Client: The target is a YbaK/EbsC family protein from Sutterella.

Target sequence: MSHEAVRDWLTARGFGDRVHRFEKPSSTVELAAEAIGVEPERIAKTMAIIGPDGPVLVVAAGDRRLDGGKFKRTFHFKPHFIAPAEVEDLVGHAPGGVCPFGVKEGVPVWLDVSLKAYETVWPACGDGTSGAELTPDEMERATDYKGWVDVTRPPAAPAATNPAVG

Starting binder: MSKIEKFIEILEIIIEKAKKGEPYDREDADALVNIANEDDEFDDFFDLVMYLSTDKYGAPIGEKGLKELEKAYEKLKKKQ

Consultant: All structures and binding effects here come from computation, not from measurement.

Client: What does p.Met50Glu do to the binder?

Consultant: It is predicted to bind far more tightly and becomes the best design so far. Met50, in helix 3, lies against the target's Met47 and Phe81. Glutamate gives up Met47 but keeps Phe81, forms salt bridges with Lys45 and Arg65, and hydrogen-bonds to the Leu66 backbone. An acid seems to suit this positively charged patch. Elsewhere, the binder's Asp30 and Val33 shift from target Pro84 to Ala85 and Ala83, respectively, and its Val49 leaves Phe81.

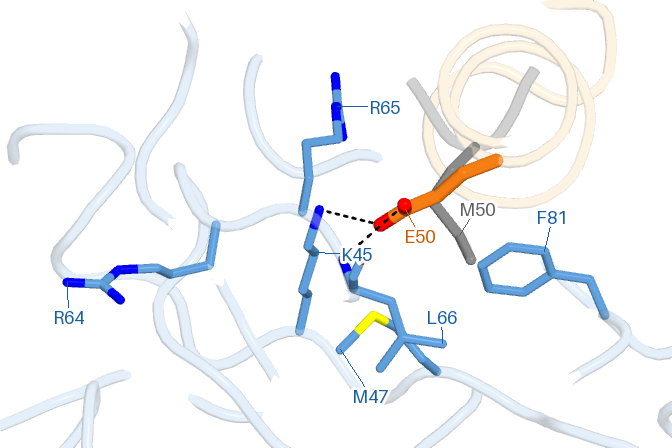
Position 50 in p.Met50Glu, with the old side chain gray, the new one orange, and target residues including Lys45, Arg65, Leu66 and Phe81 blue. In every panel, a dashed line is a polar contact in that particular model; the text counts only contacts that most of the models share.

Client: And p.Glu50Lys on that design?

Consultant: The result is far inferior by the score. No reliable binding arrangement emerges, so lysine's contacts are unknown. It probably replaces attraction to the target's Lys45 and Arg65 with repulsion.

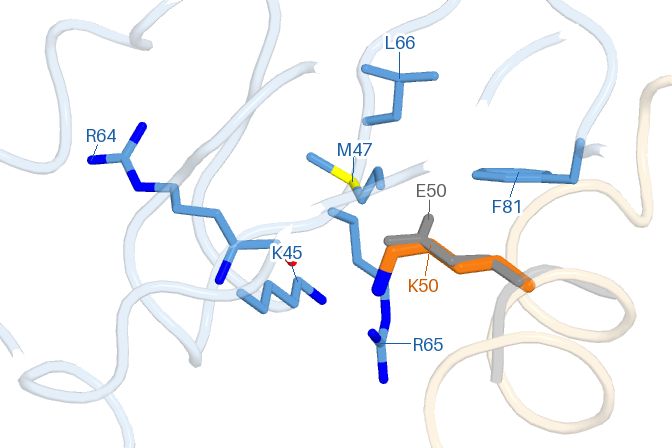
The p.Glu50Lys variant overlaid on the earlier design's pose, near target Lys45, Arg65 and Leu66.

Client: How does p.Val33Tyr fare?

Consultant: It is predicted to destabilize the complex severely. Val33, in helix 2, rests against the target's Ala83, whereas the tyrosine variant cannot be placed with confidence. A large aromatic ring may not fit where the compact valine sits.

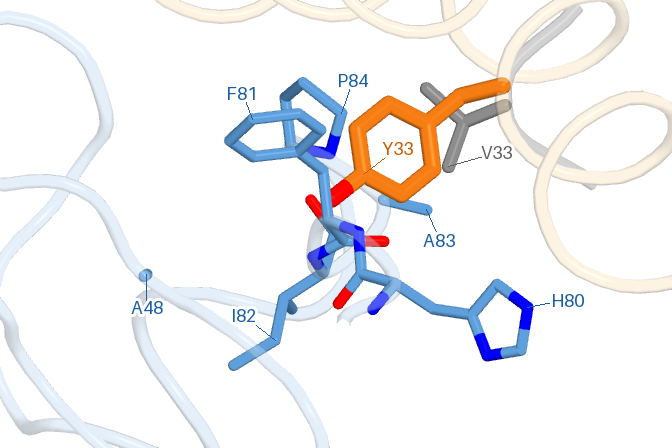
The p.Val33Tyr variant superimposed on the earlier design's pose, beside target Phe81, Ala83 and Pro84.

Client: What about p.Glu50Asp?

Consultant: The modelled interface deteriorates sharply, and the binder's position becomes uncertain. Aspartate keeps the charge but is one carbon shorter. Glutamate's reach is probably needed to engage the target's Lys45, Arg65 and Leu66 backbone together.

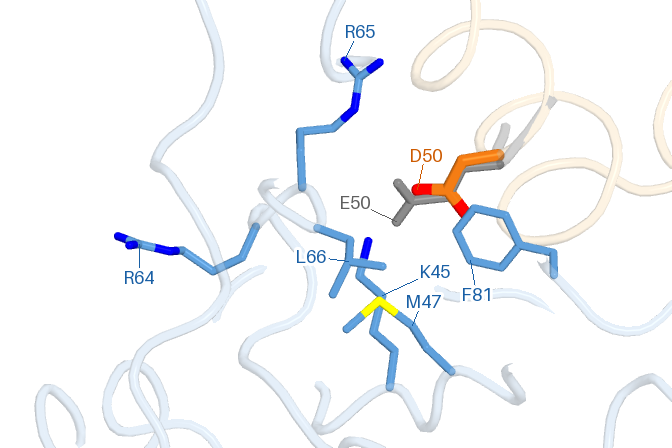
A close view of p.Glu50Asp with target Lys45, Arg65, Leu66 and Phe81.

Client: What comes of p.Asp47Gln?

Consultant: This variant is predicted to bind more weakly. Asp47, in helix 3, touches the target's Arg65 and forms a salt bridge with Arg153. Neutral glutamine keeps only a hydrogen bond to Arg153, and the binder's Glu50 also loses its salt bridge with Arg65. The charge at 47 appears useful, perhaps partly by holding Arg65 in place.

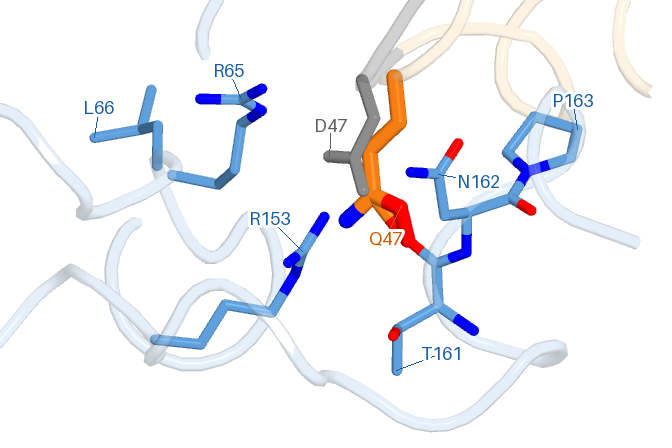
The site of p.Asp47Gln, including target Arg65, Leu66 and Arg153.

Client: And the same swap in p.Asp43Gln?

Consultant: The predicted effect is negative. Asp43, in the loop before helix 3, forms a salt bridge with the target's Lys78, which glutamine hardly reaches. Losing that charge pairing is the likely cost.

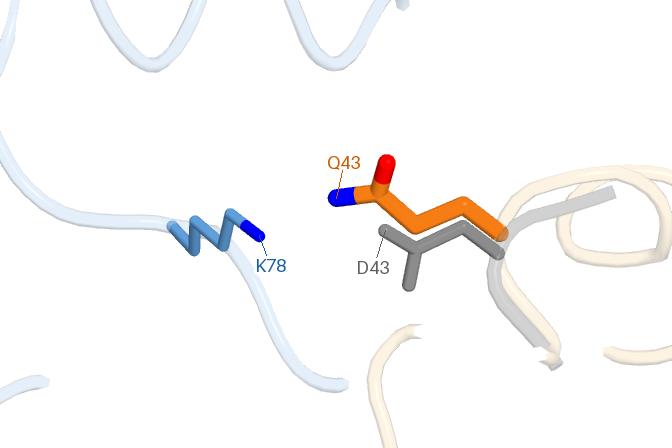
The p.Asp43Gln mutation beside target Lys78.

Client: What happens in the trial of p.Asn37Thr?

Consultant: It is markedly inferior by the score. Asn37, in helix 2, sits against the target's His80 and hydrogen-bonds to the Phe81 backbone. With threonine, the model finds no dependable placement for the binder. Threonine is polar too, but its shorter, branched side chain probably cannot make the same bond.

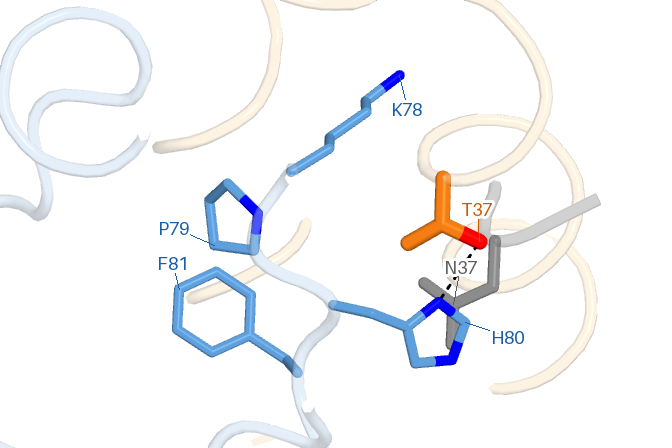
A close view of p.Asn37Thr with target Lys78, Pro79, His80 and Phe81.

Client: What does p.Phe46Gly do?

Consultant: Predicted binding is essentially unchanged. Phe46, in helix 3, nestles against the target's Leu66, Pro79 and Phe81, while glycine only grazes Phe81. Meanwhile, the binder's Asp30 gains contact with Ala83 and Pro84, and its Tyr57 with Gly96. These gains may compensate, or the ring may contribute less than its contacts suggest. The best design so far keeps Phe46.

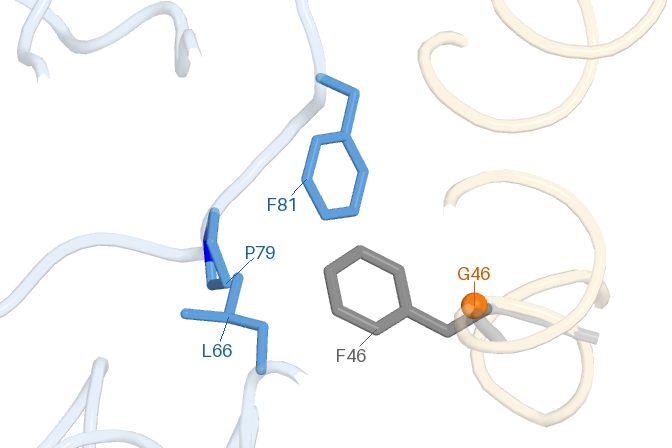
The p.Phe46Gly mutation facing target Leu66, Pro79 and Phe81.

Client: How about p.Asp30Gln?

Consultant: The modelled interface deteriorates. The binder's Asp30, in helix 2, touches the target's Ala85 and hydrogen-bonds to its backbone. Glutamine does both and also reaches Ala83, but the binder's Ser53 loses contact with Pro84. The longer side chain may nudge the binder out of its preferred position.

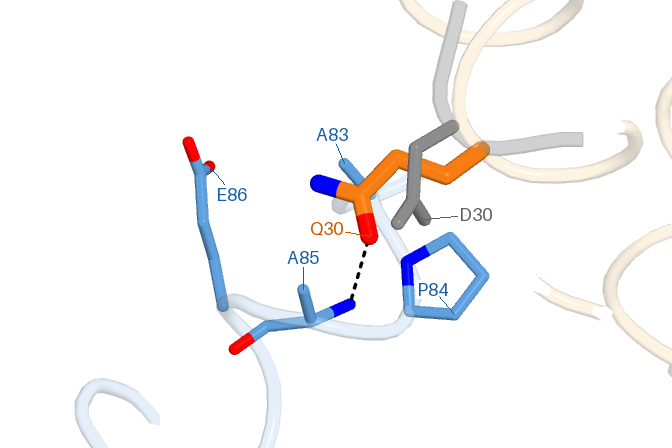
The site of p.Asp30Gln, with target Ala83, Pro84, Ala85 and Glu86.

Client: What is the prediction for p.Val33Leu?

Consultant: It is predicted to bind much more weakly. Leucine keeps valine's contact with the target's Ala83 and adds Phe81, but the binder's Asp30 loses its hold on Ala85, hydrogen bond included. Together with the tyrosine result, this suggests that extra bulk at 33 displaces helix 2.

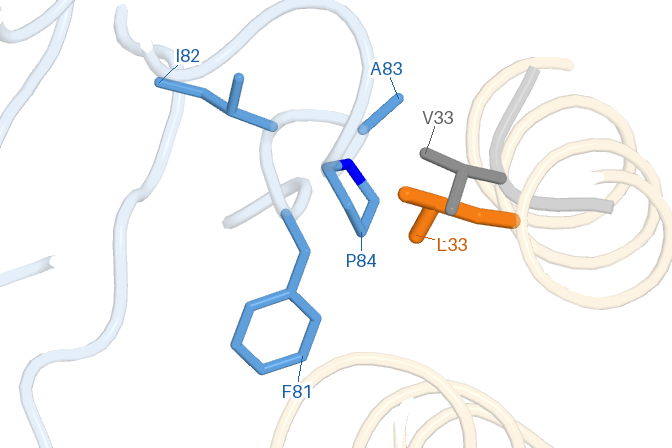
A close view of p.Val33Leu with target Phe81, Ile82, Ala83 and Pro84.

Client: And p.Tyr51Trp?

Consultant: It is inferior by the score. At this helix 3 position, either ring only brushes the target's Arg65, so the contacts do not explain the decline.

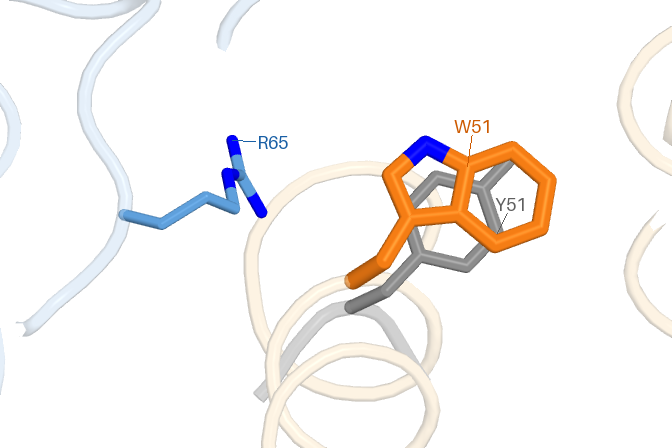
The p.Tyr51Trp mutation near target Arg65.

Client: Where does p.Asp30Ile lead?

Consultant: The predicted effect is strongly negative, with no trustworthy arrangement of the complex. Isoleucine's branched, nonpolar side chain cannot reproduce aspartate's hydrogen bond to the target's Ala85 backbone, which may be why it fares worse than glutamine.

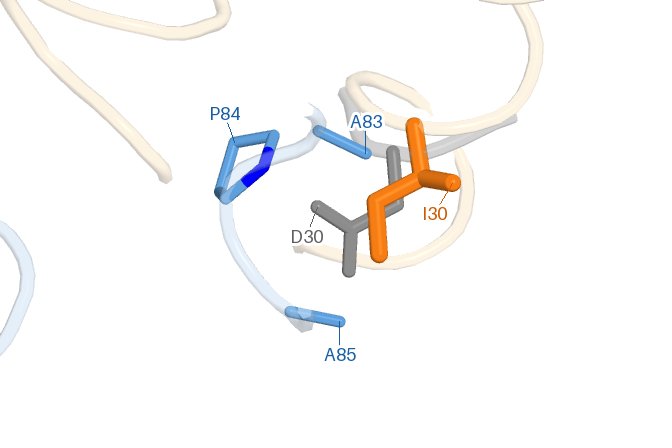
The site of p.Asp30Ile, with target Ala83, Pro84 and Ala85.

Client: What about p.Asp47Tyr?

Consultant: It is predicted to destabilize the complex greatly. Tyrosine makes only marginal contact with the target's Arg65 and Arg153, and aspartate's salt bridge is gone. As with glutamine, a larger, neutral residue seems a poor substitute for an acid beside these arginines.

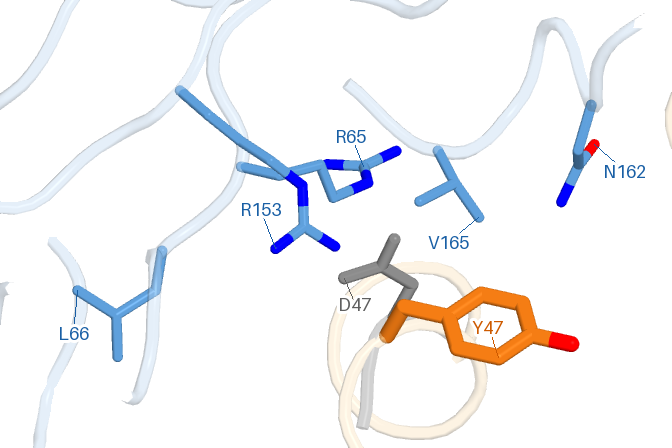
A close view of p.Asp47Tyr with target Arg65, Leu66 and Arg153.

Client: How does p.Thr54Val turn out?

Consultant: The modelled interface improves greatly, and this mutation joins Glu50 in the best design so far. Thr54, in helix 3, only skims the target's Thr46, Met47 and Phe81, whereas valine settles against Phe81. It has nearly the same shape, with a methyl group replacing the hydroxyl, so the gain probably comes from putting a nonpolar surface against the aromatic ring.

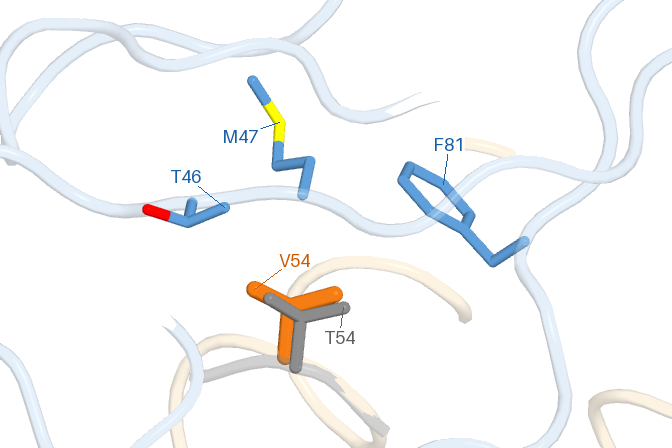
The p.Thr54Val mutation facing target Thr46, Met47 and Phe81.

Client: What does p.Lys56Asn do on that background?

Consultant: It is predicted to bind more tightly and is carried forward. Lys56, in the loop after helix 3, forms a salt bridge with the target's Glu30. Asparagine loses this and scarcely meets Thr28. However, the binder's neighboring Asp55 now lies against the target's Val29, and their backbones share a hydrogen bond. That closer fit may outweigh the lost charge pair.

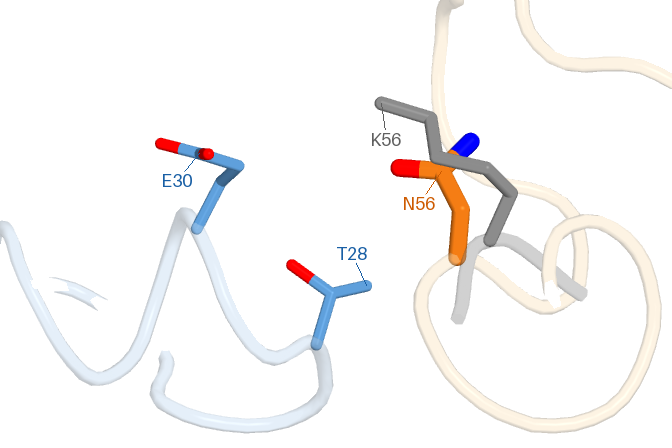
The site of p.Lys56Asn, with target Thr28 and Glu30.

Client: And p.Asp30Glu in the binder?

Consultant: The predicted effect is negative against the best design so far. Glutamate keeps the charge, the contact with the target's Ala85 and the hydrogen bond to its backbone, and it adds Pro84. These contacts do not account for the loss. Since glutamine also falls short, aspartate's shorter length may be what matters.

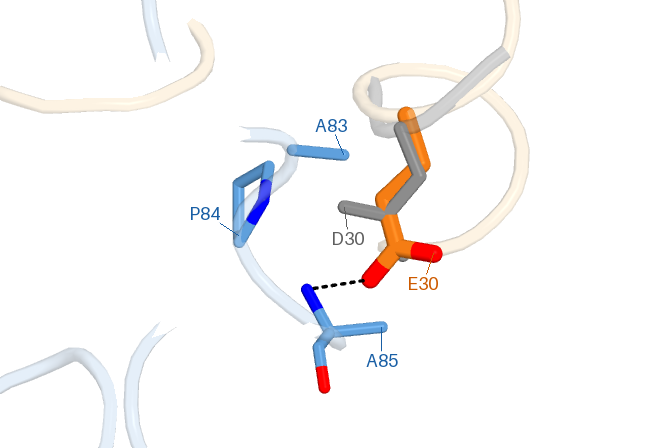
A close view of p.Asp30Glu with target Ala83, Pro84 and Ala85.

Client: What happens with p.Glu50Arg?

Consultant: It is predicted to bind far more weakly, and the model cannot place the binder reliably. Like lysine, arginine would bring positive charge to where glutamate pairs with the target's Lys45 and Arg65, so repulsion is again the likely cause.

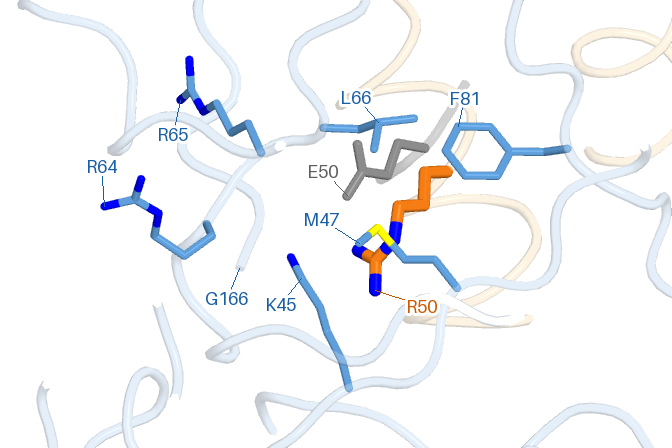
The site of p.Glu50Arg, including target Lys45, Arg65, Leu66 and Phe81.

Client: Which design is best overall?

Consultant: The one carrying p.Met50Glu + p.Thr54Val + p.Lys56Asn. It is predicted to bind far more tightly than the starting binder, and its interface is modelled with confidence.

Final binder: MSKIEKFIEILEIIIEKAKKGEPYDREDADALVNIANEDDEFDDFFDLVEYLSVDNYGAPIGEKGLKELEKAYEKLKKKQ

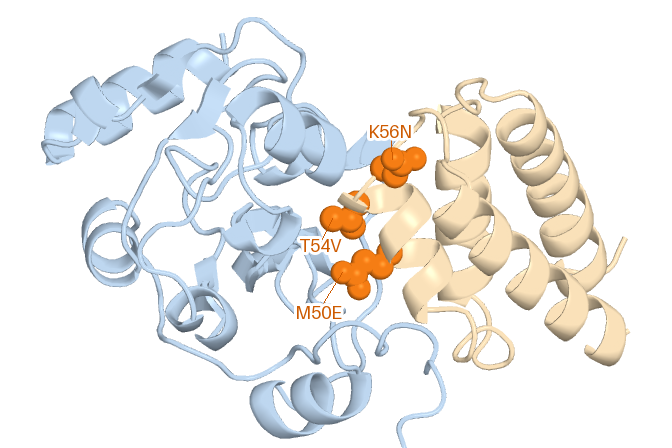
The whole final complex, with the target pale blue, the binder pale orange and the side chains that differ from the start as orange spheres.

Client: So what does this target want from a binder?

Consultant: The predictions favor acids facing its basic residues: Glu50 against the target's Lys45 and Arg65, Asp47 against Arg153, and Asp43 against Lys78. The binder's Asp40 and Asp55 also form salt bridges, though neither is varied here. Position 50 appears to need both negative charge and glutamate's length.

Along the target's stretch from His80 to Ala85, they favor compact, closely matched side chains: nonpolar Val54 against Phe81, Val33 against Ala83, and Asn37 and Asp30 hydrogen-bonding to the backbone of Phe81 and Ala85, respectively. Asparagine is preferred to lysine at 56, apparently letting the binder's Asp55 approach target Val29. The binder's Phe46 can lose its ring at little predicted cost.

The changes to avoid, by these predictions, are a positive charge or a shorter acid at 50, neutral replacements at 43 and 47, extra bulk at 33, a longer or nonpolar residue at 30, threonine at 37 and tryptophan at 51.